Nanobody design against a DUF2283 domain-containing protein

A loop tyrosine was the lone aromatic residue in a site otherwise rich in acidic side chains and small hydrophobic ones. It belonged to the target, a DUF2283 domain-containing protein from candidate division MSBL1. All structures and binding outcomes here came from computer prediction, not experiment.

Target sequence: MRITYDSEANALNIRFQEGEYEKSREVSEGIIIDYSKNEEIMSIEILDADEKISPKTIESITTPSAAKSTA

Starting nanobody: QVQLVESGGGLVQAGDSLRVSCAGSGFISRRNPLGWFRQAPGKEREFVASINIGGNTLYADSVRGRFTISRDNAESMMYLQMNSLKPEDTAVYYCAAEKDVRGLSKDEEDYEYWGQGTQVTVSS

Modelled complex:
């Protein structure tokens, strides 16, 4: 599973697996699920992410390491 | 405002490879799905490939396995790597951005923003 955030686009992407993309479904405003031809979930796209998820949480899940004492 | 500028077109021989690029600007070009279309002389513009911000891709059957679309979000660039080129790939290639962020579409009408096009010519 890979999580990426584009701060300029304000979009969070959660990729569960690779596959052959078939379609997407917007399950609520700005939350989009991408499906494979096998009807498996490939990814979730969260638009306007900092309006839905706290900035602190976004920083936490997208920053691999920020510990001052161990770096 | 969205600006899309294609580059990298040229004349190549059948069997060659060529990469075309699309430089994007504005919030839409970074957030929304991007695609490549092409138009040969006297024909309708047709879908080639598309990619969303998360890297999901969709290809026309005629190019699947030969073309690879990619996207560099940090540089606001989109690329189309075209391998095993055939004379029937000769066209003006356009990059485009979808109006909305709903899913990848093969339909030209779902794309609102367009570049000026770059010519790709494949000689036999």
């Amino acid at each position: 599973m890979r999580i990426t955030y584009d701060s300029e686009a304000n979009a969070l992407n959660i990729r569960f697996q690779e596959g052959e993309y078939e379609k997407s479904r917007e399950v609520s405003e700005g939350i989009i699920i991408d499906y494979s031809k096998n009807e498996e979930i490939m990814s979730i796209e969260i638009l306007d992410a900092d309006e839905k998820i706290s900035p602190k949480t976004i920083e936490s899940i997208t920053t691999p390491s920020a510990a001052k004492s161990t770096a | 405002q969205v600006q899309l500028v294609e580059s990298g077109g040229g004349l190549v021989q059948a069997g060659d490879s060529l990469r075309v690029s699309c430089a994007g600007s504005g919030f839409i070009s970074r957030r929304n799905p991007l695609g490549w279309f092409r138009q040969a002389p006297g024909k309708e513009r047709e879908f080639v490939a598309s990619i969303n911000i998360g890297g999901n891709t969709l290809y026309a059957d005629s190019v699947r396995g030969r073309f690879t679309i990619s996207r560099d979000n940090a540089e606001s660039m989109m690329y189309l790597q075209m391998n095993s080129l055939k004379p029937e790939d000769t066209a003006v290639y356009y990059c485009a951005a979808e109006k909305d962020v709903r899913g990848l579409s093969k339909d030209e009408e779902d794309y609102e923003y367009w570049g000026q096009g770059t010519q790709v010519t494949v000689s036999s």

Residues were numbered sequentially along each chain, not by an antibody scheme. At the start, the binder's CDR1 faced the target's Asp6, Glu8, Ala9, Leu47 and Asp48. CDR2 hydrogen-bonded to target strand residues, including Arg15, Asp34 and Glu45, while CDR3 reached Tyr21, Glu26, Ile32 and Leu47. Each mutant was made from the best design so far and compared with it.

(1) Leu34→Met in CDR1 with Glu98→Asp in CDR3 ranked lower and was dropped. Neither original residue had touched the target consistently, yet the mutant could not be placed on it with confidence. The contacts did not explain this.

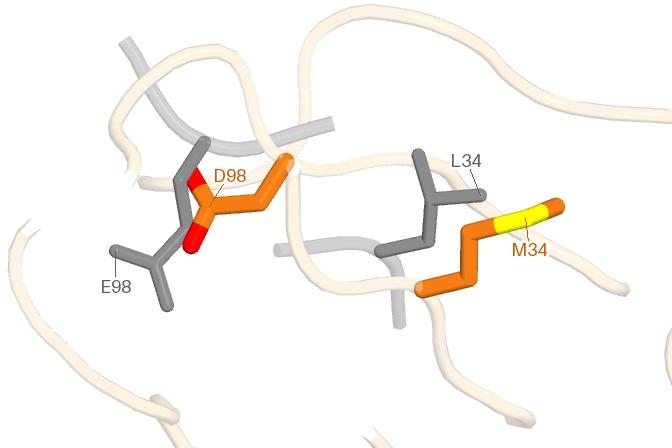
Leu34→Met and Glu98→Asp, with no target residue near enough to draw; close-ups show old side chains in gray, new ones in orange and target residues in blue. Each close-up shows one of several predicted models, with close polar atoms joined by dashes; a bond that most other predictions lack is treated as absent in the text.

(2) Arg30→Ser in CDR1 was expected to hurt. The arginine had lain against the target's Asp6, Glu8 and Ala9, forming salt bridges with the acids, and no reliable pose emerged without it. Serine probably lacked the reach and charge for this acidic patch.

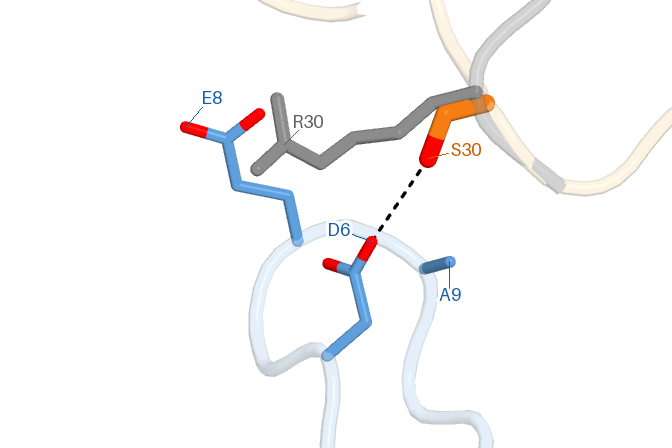
Arg30→Ser beside the target's Asp6, Glu8 and Ala9.

(3) Leu104→Ile in CDR3 gave a poorer predicted binder. Leucine had rested on the target's Tyr21 and made a backbone hydrogen bond to it, whereas the mutant's placement was uncertain. Isoleucine is equally hydrophobic but branches nearer the backbone, so shape may have mattered.

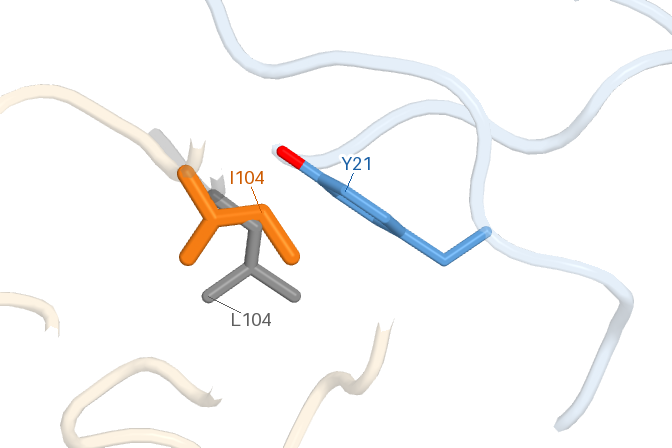
Leu104→Ile beside the target's Tyr21.

(4) Asn56→Ser in CDR2 ranked about the same and was not kept. Serine preserved the hydrogen bonds to the target's Arg15 and Asp34 and the contact with Tyr21, but lost the bond to Ser43. The binder's Asn52 gained a bond to Asp34, perhaps offsetting this and some packing lost elsewhere.

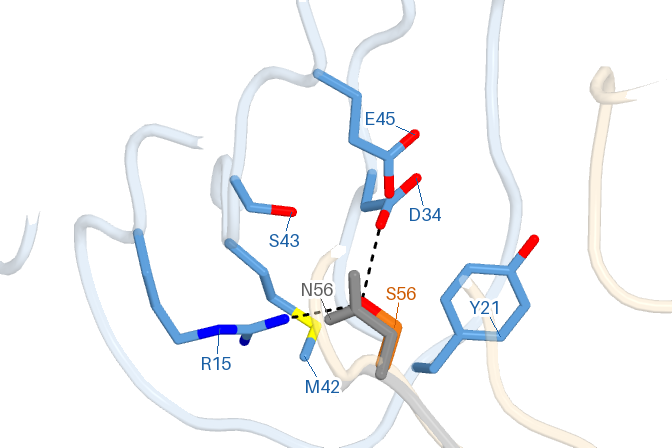
Asn56→Ser among the target's Arg15, Tyr21, Asp34, Met42, Ser43 and Glu45.

(5) Arg31→Tyr in CDR1 ranked lower. Arginine had leaned on the target's Leu47 and paired with Asp48; with tyrosine, no convincing pose was found. A rigid, neutral ring may have been a poor substitute for a flexible cation near an acid.

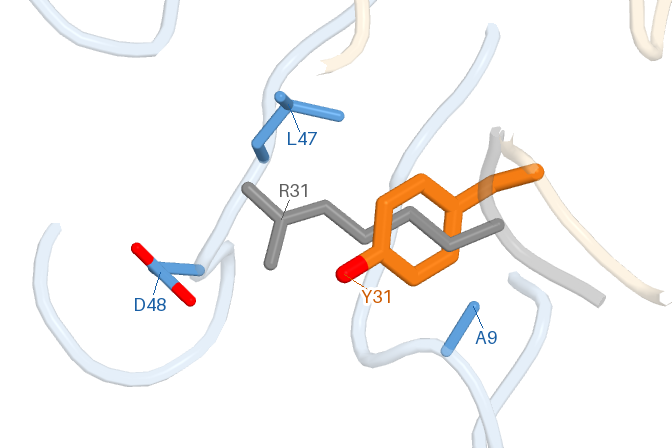
Arg31→Tyr near the target's Ala9, Leu47 and Asp48.

(6) Arg102→Lys in CDR3 was expected to help, and this became the best design so far. Arginine had formed a salt bridge with the target's Glu26, whereas lysine only grazed Ser24. The binder's Arg31 also gave up its bridge to Asp48 and settled against Ala9. These contacts offered no clear reason for the gain.

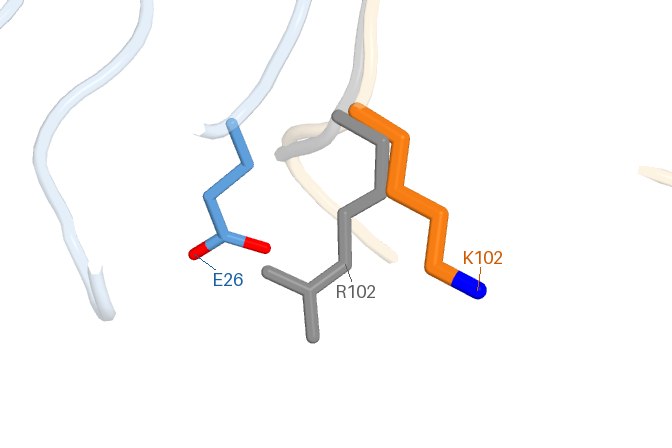
Arg102→Lys near the target's Glu26.

(7) Gly55→Asn in CDR2 made a poorer predicted binder. Both residues merely brushed the target's Arg15, and the binder's Arg31 lost its contact with Ala9. The loop may have needed glycine's backbone freedom, though the contacts revealed little.

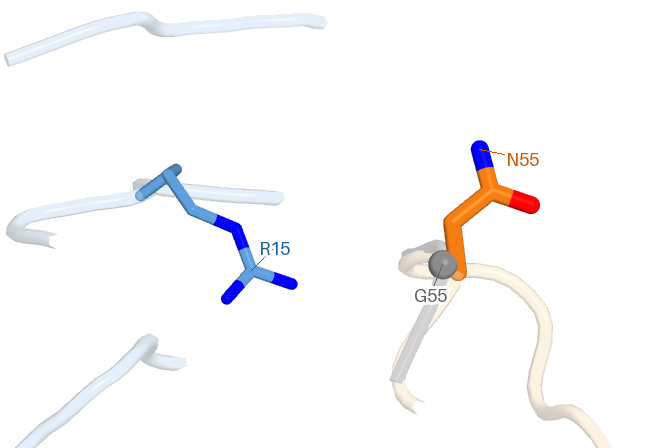
Gly55→Asn beside the target's Arg15.

(8) Thr57→His in CDR2 ranked higher and was carried forward with Lys102. Histidine, like threonine, hardly reached the target's Tyr21, but the binder's neighbouring Leu58 now lay against that ring. The benefit may therefore have been indirect.

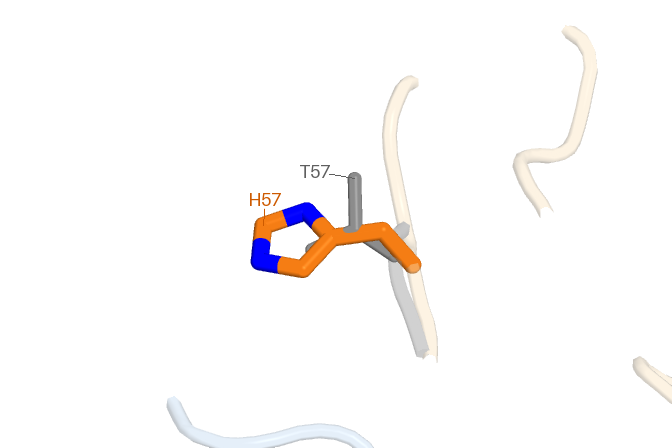
Thr57→His, with no target residue near enough to draw.

(9) Arg30→Ser with Leu58→Lys was expected to hurt badly. The mutant had no dependable pose, having lost both the arginine that paired with the target's Asp6 and Glu8 and the leucine that covered Tyr21. Serine had already ranked lower alone, so the lysine's share was unknown.

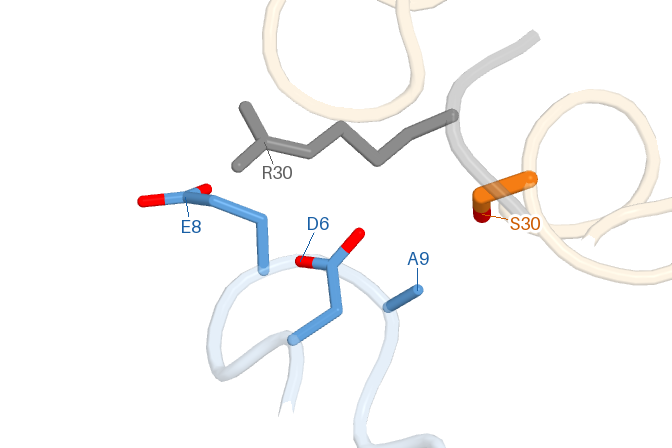
Arg30→Ser near the target's Asp6, Glu8 and Ala9.

(10) Gly103→Val in CDR3 ranked far lower. Glycine had skimmed the target's Tyr21 and Ser24, while valine made no lasting contact, and the binder's Leu104 lost its backbone hydrogen bond to Tyr21. A branched residue probably distorted the loop, and new polar contacts from the binder's Arg31 and Asn56 did not compensate.

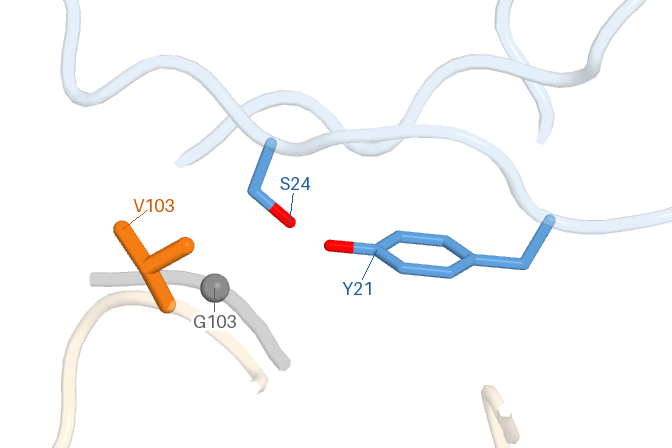
Gly103→Val near the target's Tyr21 and Ser24.

(11) Arg30→Lys with Gly54→Phe in CDR2 produced a better predicted binder, and both mutations were kept. Phenylalanine retained glycine's backbone hydrogen bond to the target's Arg15 and spread its ring over Ala11, Leu12, Asn13 and Glu45. Lysine kept only the salt bridge to Glu8. The pose shifted: the binder's Asn56 exchanged Ser43 for Glu45, Lys102 met Glu26, and Arg31 left Leu47. Burial of strand surface was a plausible source of the gain, but neither mutation was tested alone.

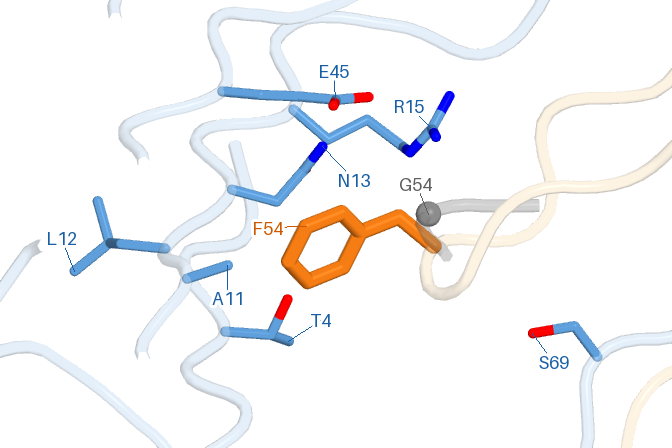
Gly54→Phe among the target's Thr4, Ala11, Leu12, Asn13, Arg15, Glu45 and Ser69.

(12) Lys102→Arg with Leu104→Ile ranked much lower. Arginine restored the salt bridge to the target's Glu26 and also reached Ile32 and Leu47. Isoleucine still touched Tyr21 but lacked the backbone hydrogen bond, and the binder's Phe27 left Ala9. Each incoming residue had been the poorer option before, so both may have contributed.

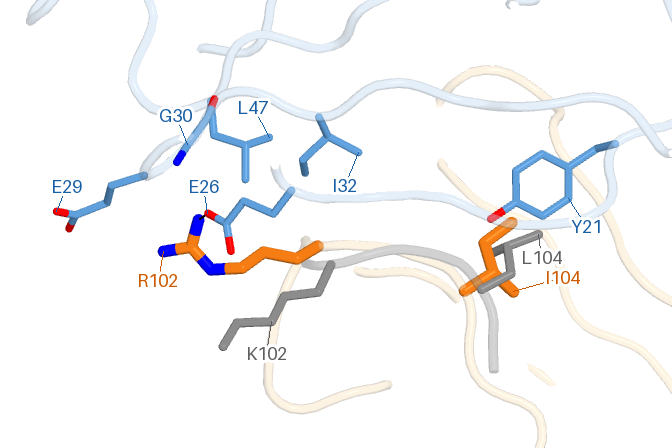
Lys102→Arg and Leu104→Ile near the target's Tyr21, Glu26, Glu29, Gly30, Ile32 and Leu47.

(13) Leu58→Asn with Leu104→Phe was a far poorer predicted binder. Both leucines had pressed on the target's Tyr21, and the mutant found no trustworthy pose. Asparagine may have been too polar or phenylalanine too bulky; the pairing could not separate them.

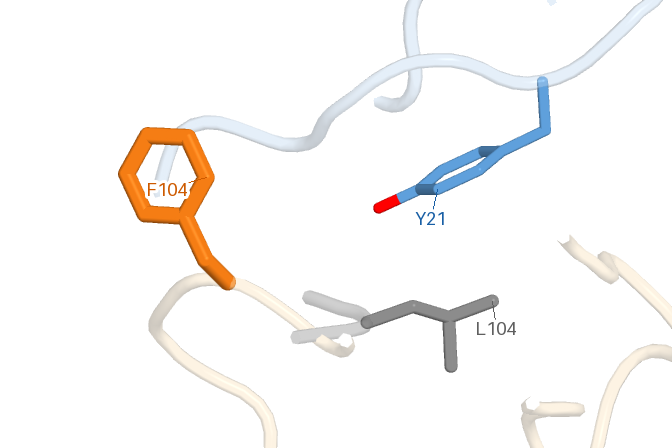
Leu104→Phe, laid onto the earlier design's pose, beside the target's Tyr21.

(14) Lys102→Asn was expected to hurt greatly. Asparagine hydrogen-bonded to the target's Glu26, where lysine had packed, and the binder's Phe27 again left Ala9. A long, positive side chain probably suited this acid better, although charge could not explain lysine's earlier edge over arginine.

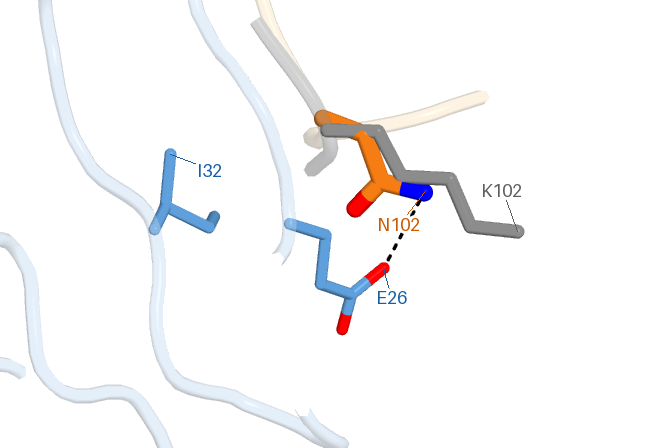
Lys102→Asn near the target's Glu26 and Ile32.

(15) Phe54→Lys ranked far lower. The ring had covered the target's Ala11, Leu12, Asn13 and Glu45, and the lysine mutant could not be positioned reliably. Despite the nearby acid, this surface seemed to prefer a broad nonpolar group, and the target's Arg15 may have repelled the new charge.

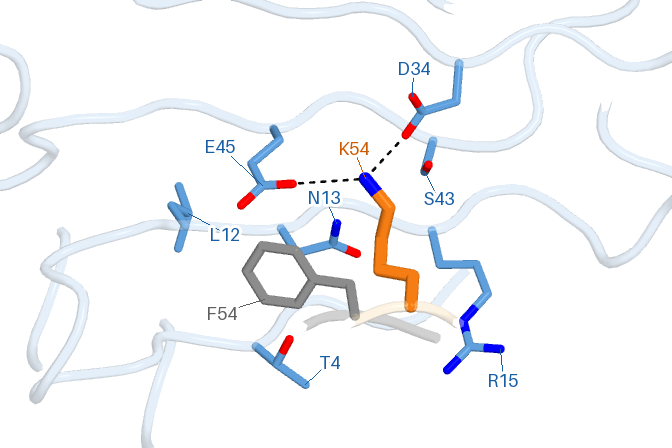
Phe54→Lys among the target's Thr4, Leu12, Asn13, Arg15, Asp34, Ser43 and Glu45.

(16) Phe54→Gly with His57→Thr, a return to the starting residues, gave a much poorer predicted binder. Glycine kept the backbone bond to the target's Arg15 but none of the ring's packing. Histidine had by now rested on the target's Ala71, whereas threonine only brushed Tyr21. The result supported the two larger residues jointly, without ranking their contributions.

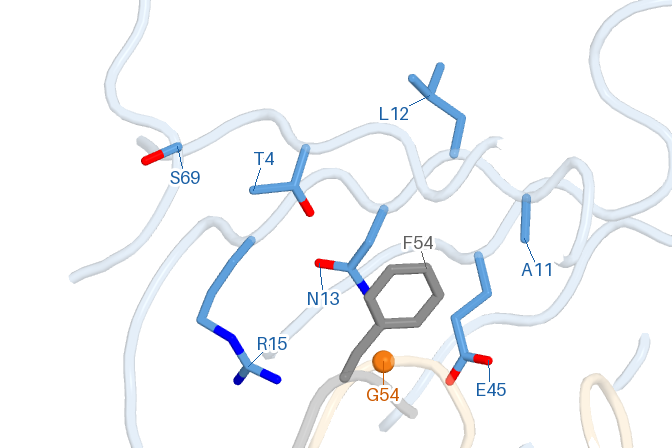
Phe54→Gly among the target's Thr4, Ala11, Leu12, Asn13, Arg15, Glu45 and Ser69.

The best design overall was mutant 11, carrying Arg30→Lys, Gly54→Phe, Thr57→His and Arg102→Lys. It ranked far higher than the start, and its interface was predicted with confidence. The target's C-terminal Ser69 and Ala71 also took part, making backbone hydrogen bonds with the binder's framework residues Arg71 and Ile69, respectively.

Final nanobody: QVQLVESGGGLVQAGDSLRVSCAGSGFISKRNPLGWFRQAPGKEREFVASINIFGNHLYADSVRGRFTISRDNAESMMYLQMNSLKPEDTAVYYCAAEKDVKGLSKDEEDYEYWGQGTQVTVSS

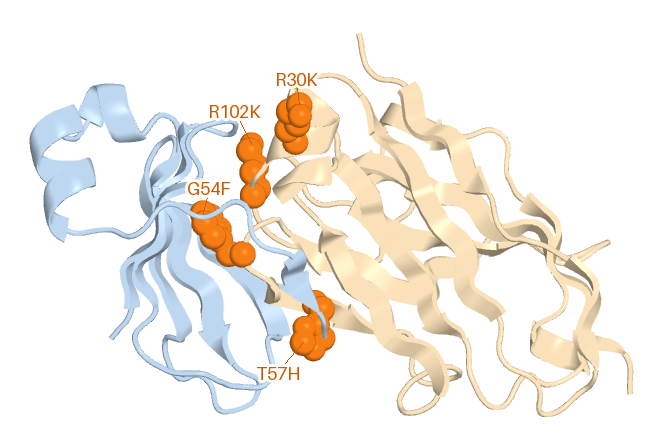
The final complex, with the target in pale blue, the binder in pale orange and side chains that differ from the start as orange spheres.

For this target, the predictions favored a binder with an aromatic ring at position 54, covering the target's strand around Leu12 and Asn13, and leucines at 58 and 104 against the target's Tyr21. They favored long, positive side chains toward the acidic patches: lysine or arginine at 30, arginine at 31, and specifically lysine at 102. A small polar residue at 56 served the target's Arg15 and Asp34, and histidine was preferred to threonine at 57. They disfavored serine at 30, tyrosine at 31, lysine at 54, asparagine at 102, isoleucine at 104, and the tested replacements of the binder's Gly55 and Gly103. An extra salt bridge was no guarantee of better predicted binding.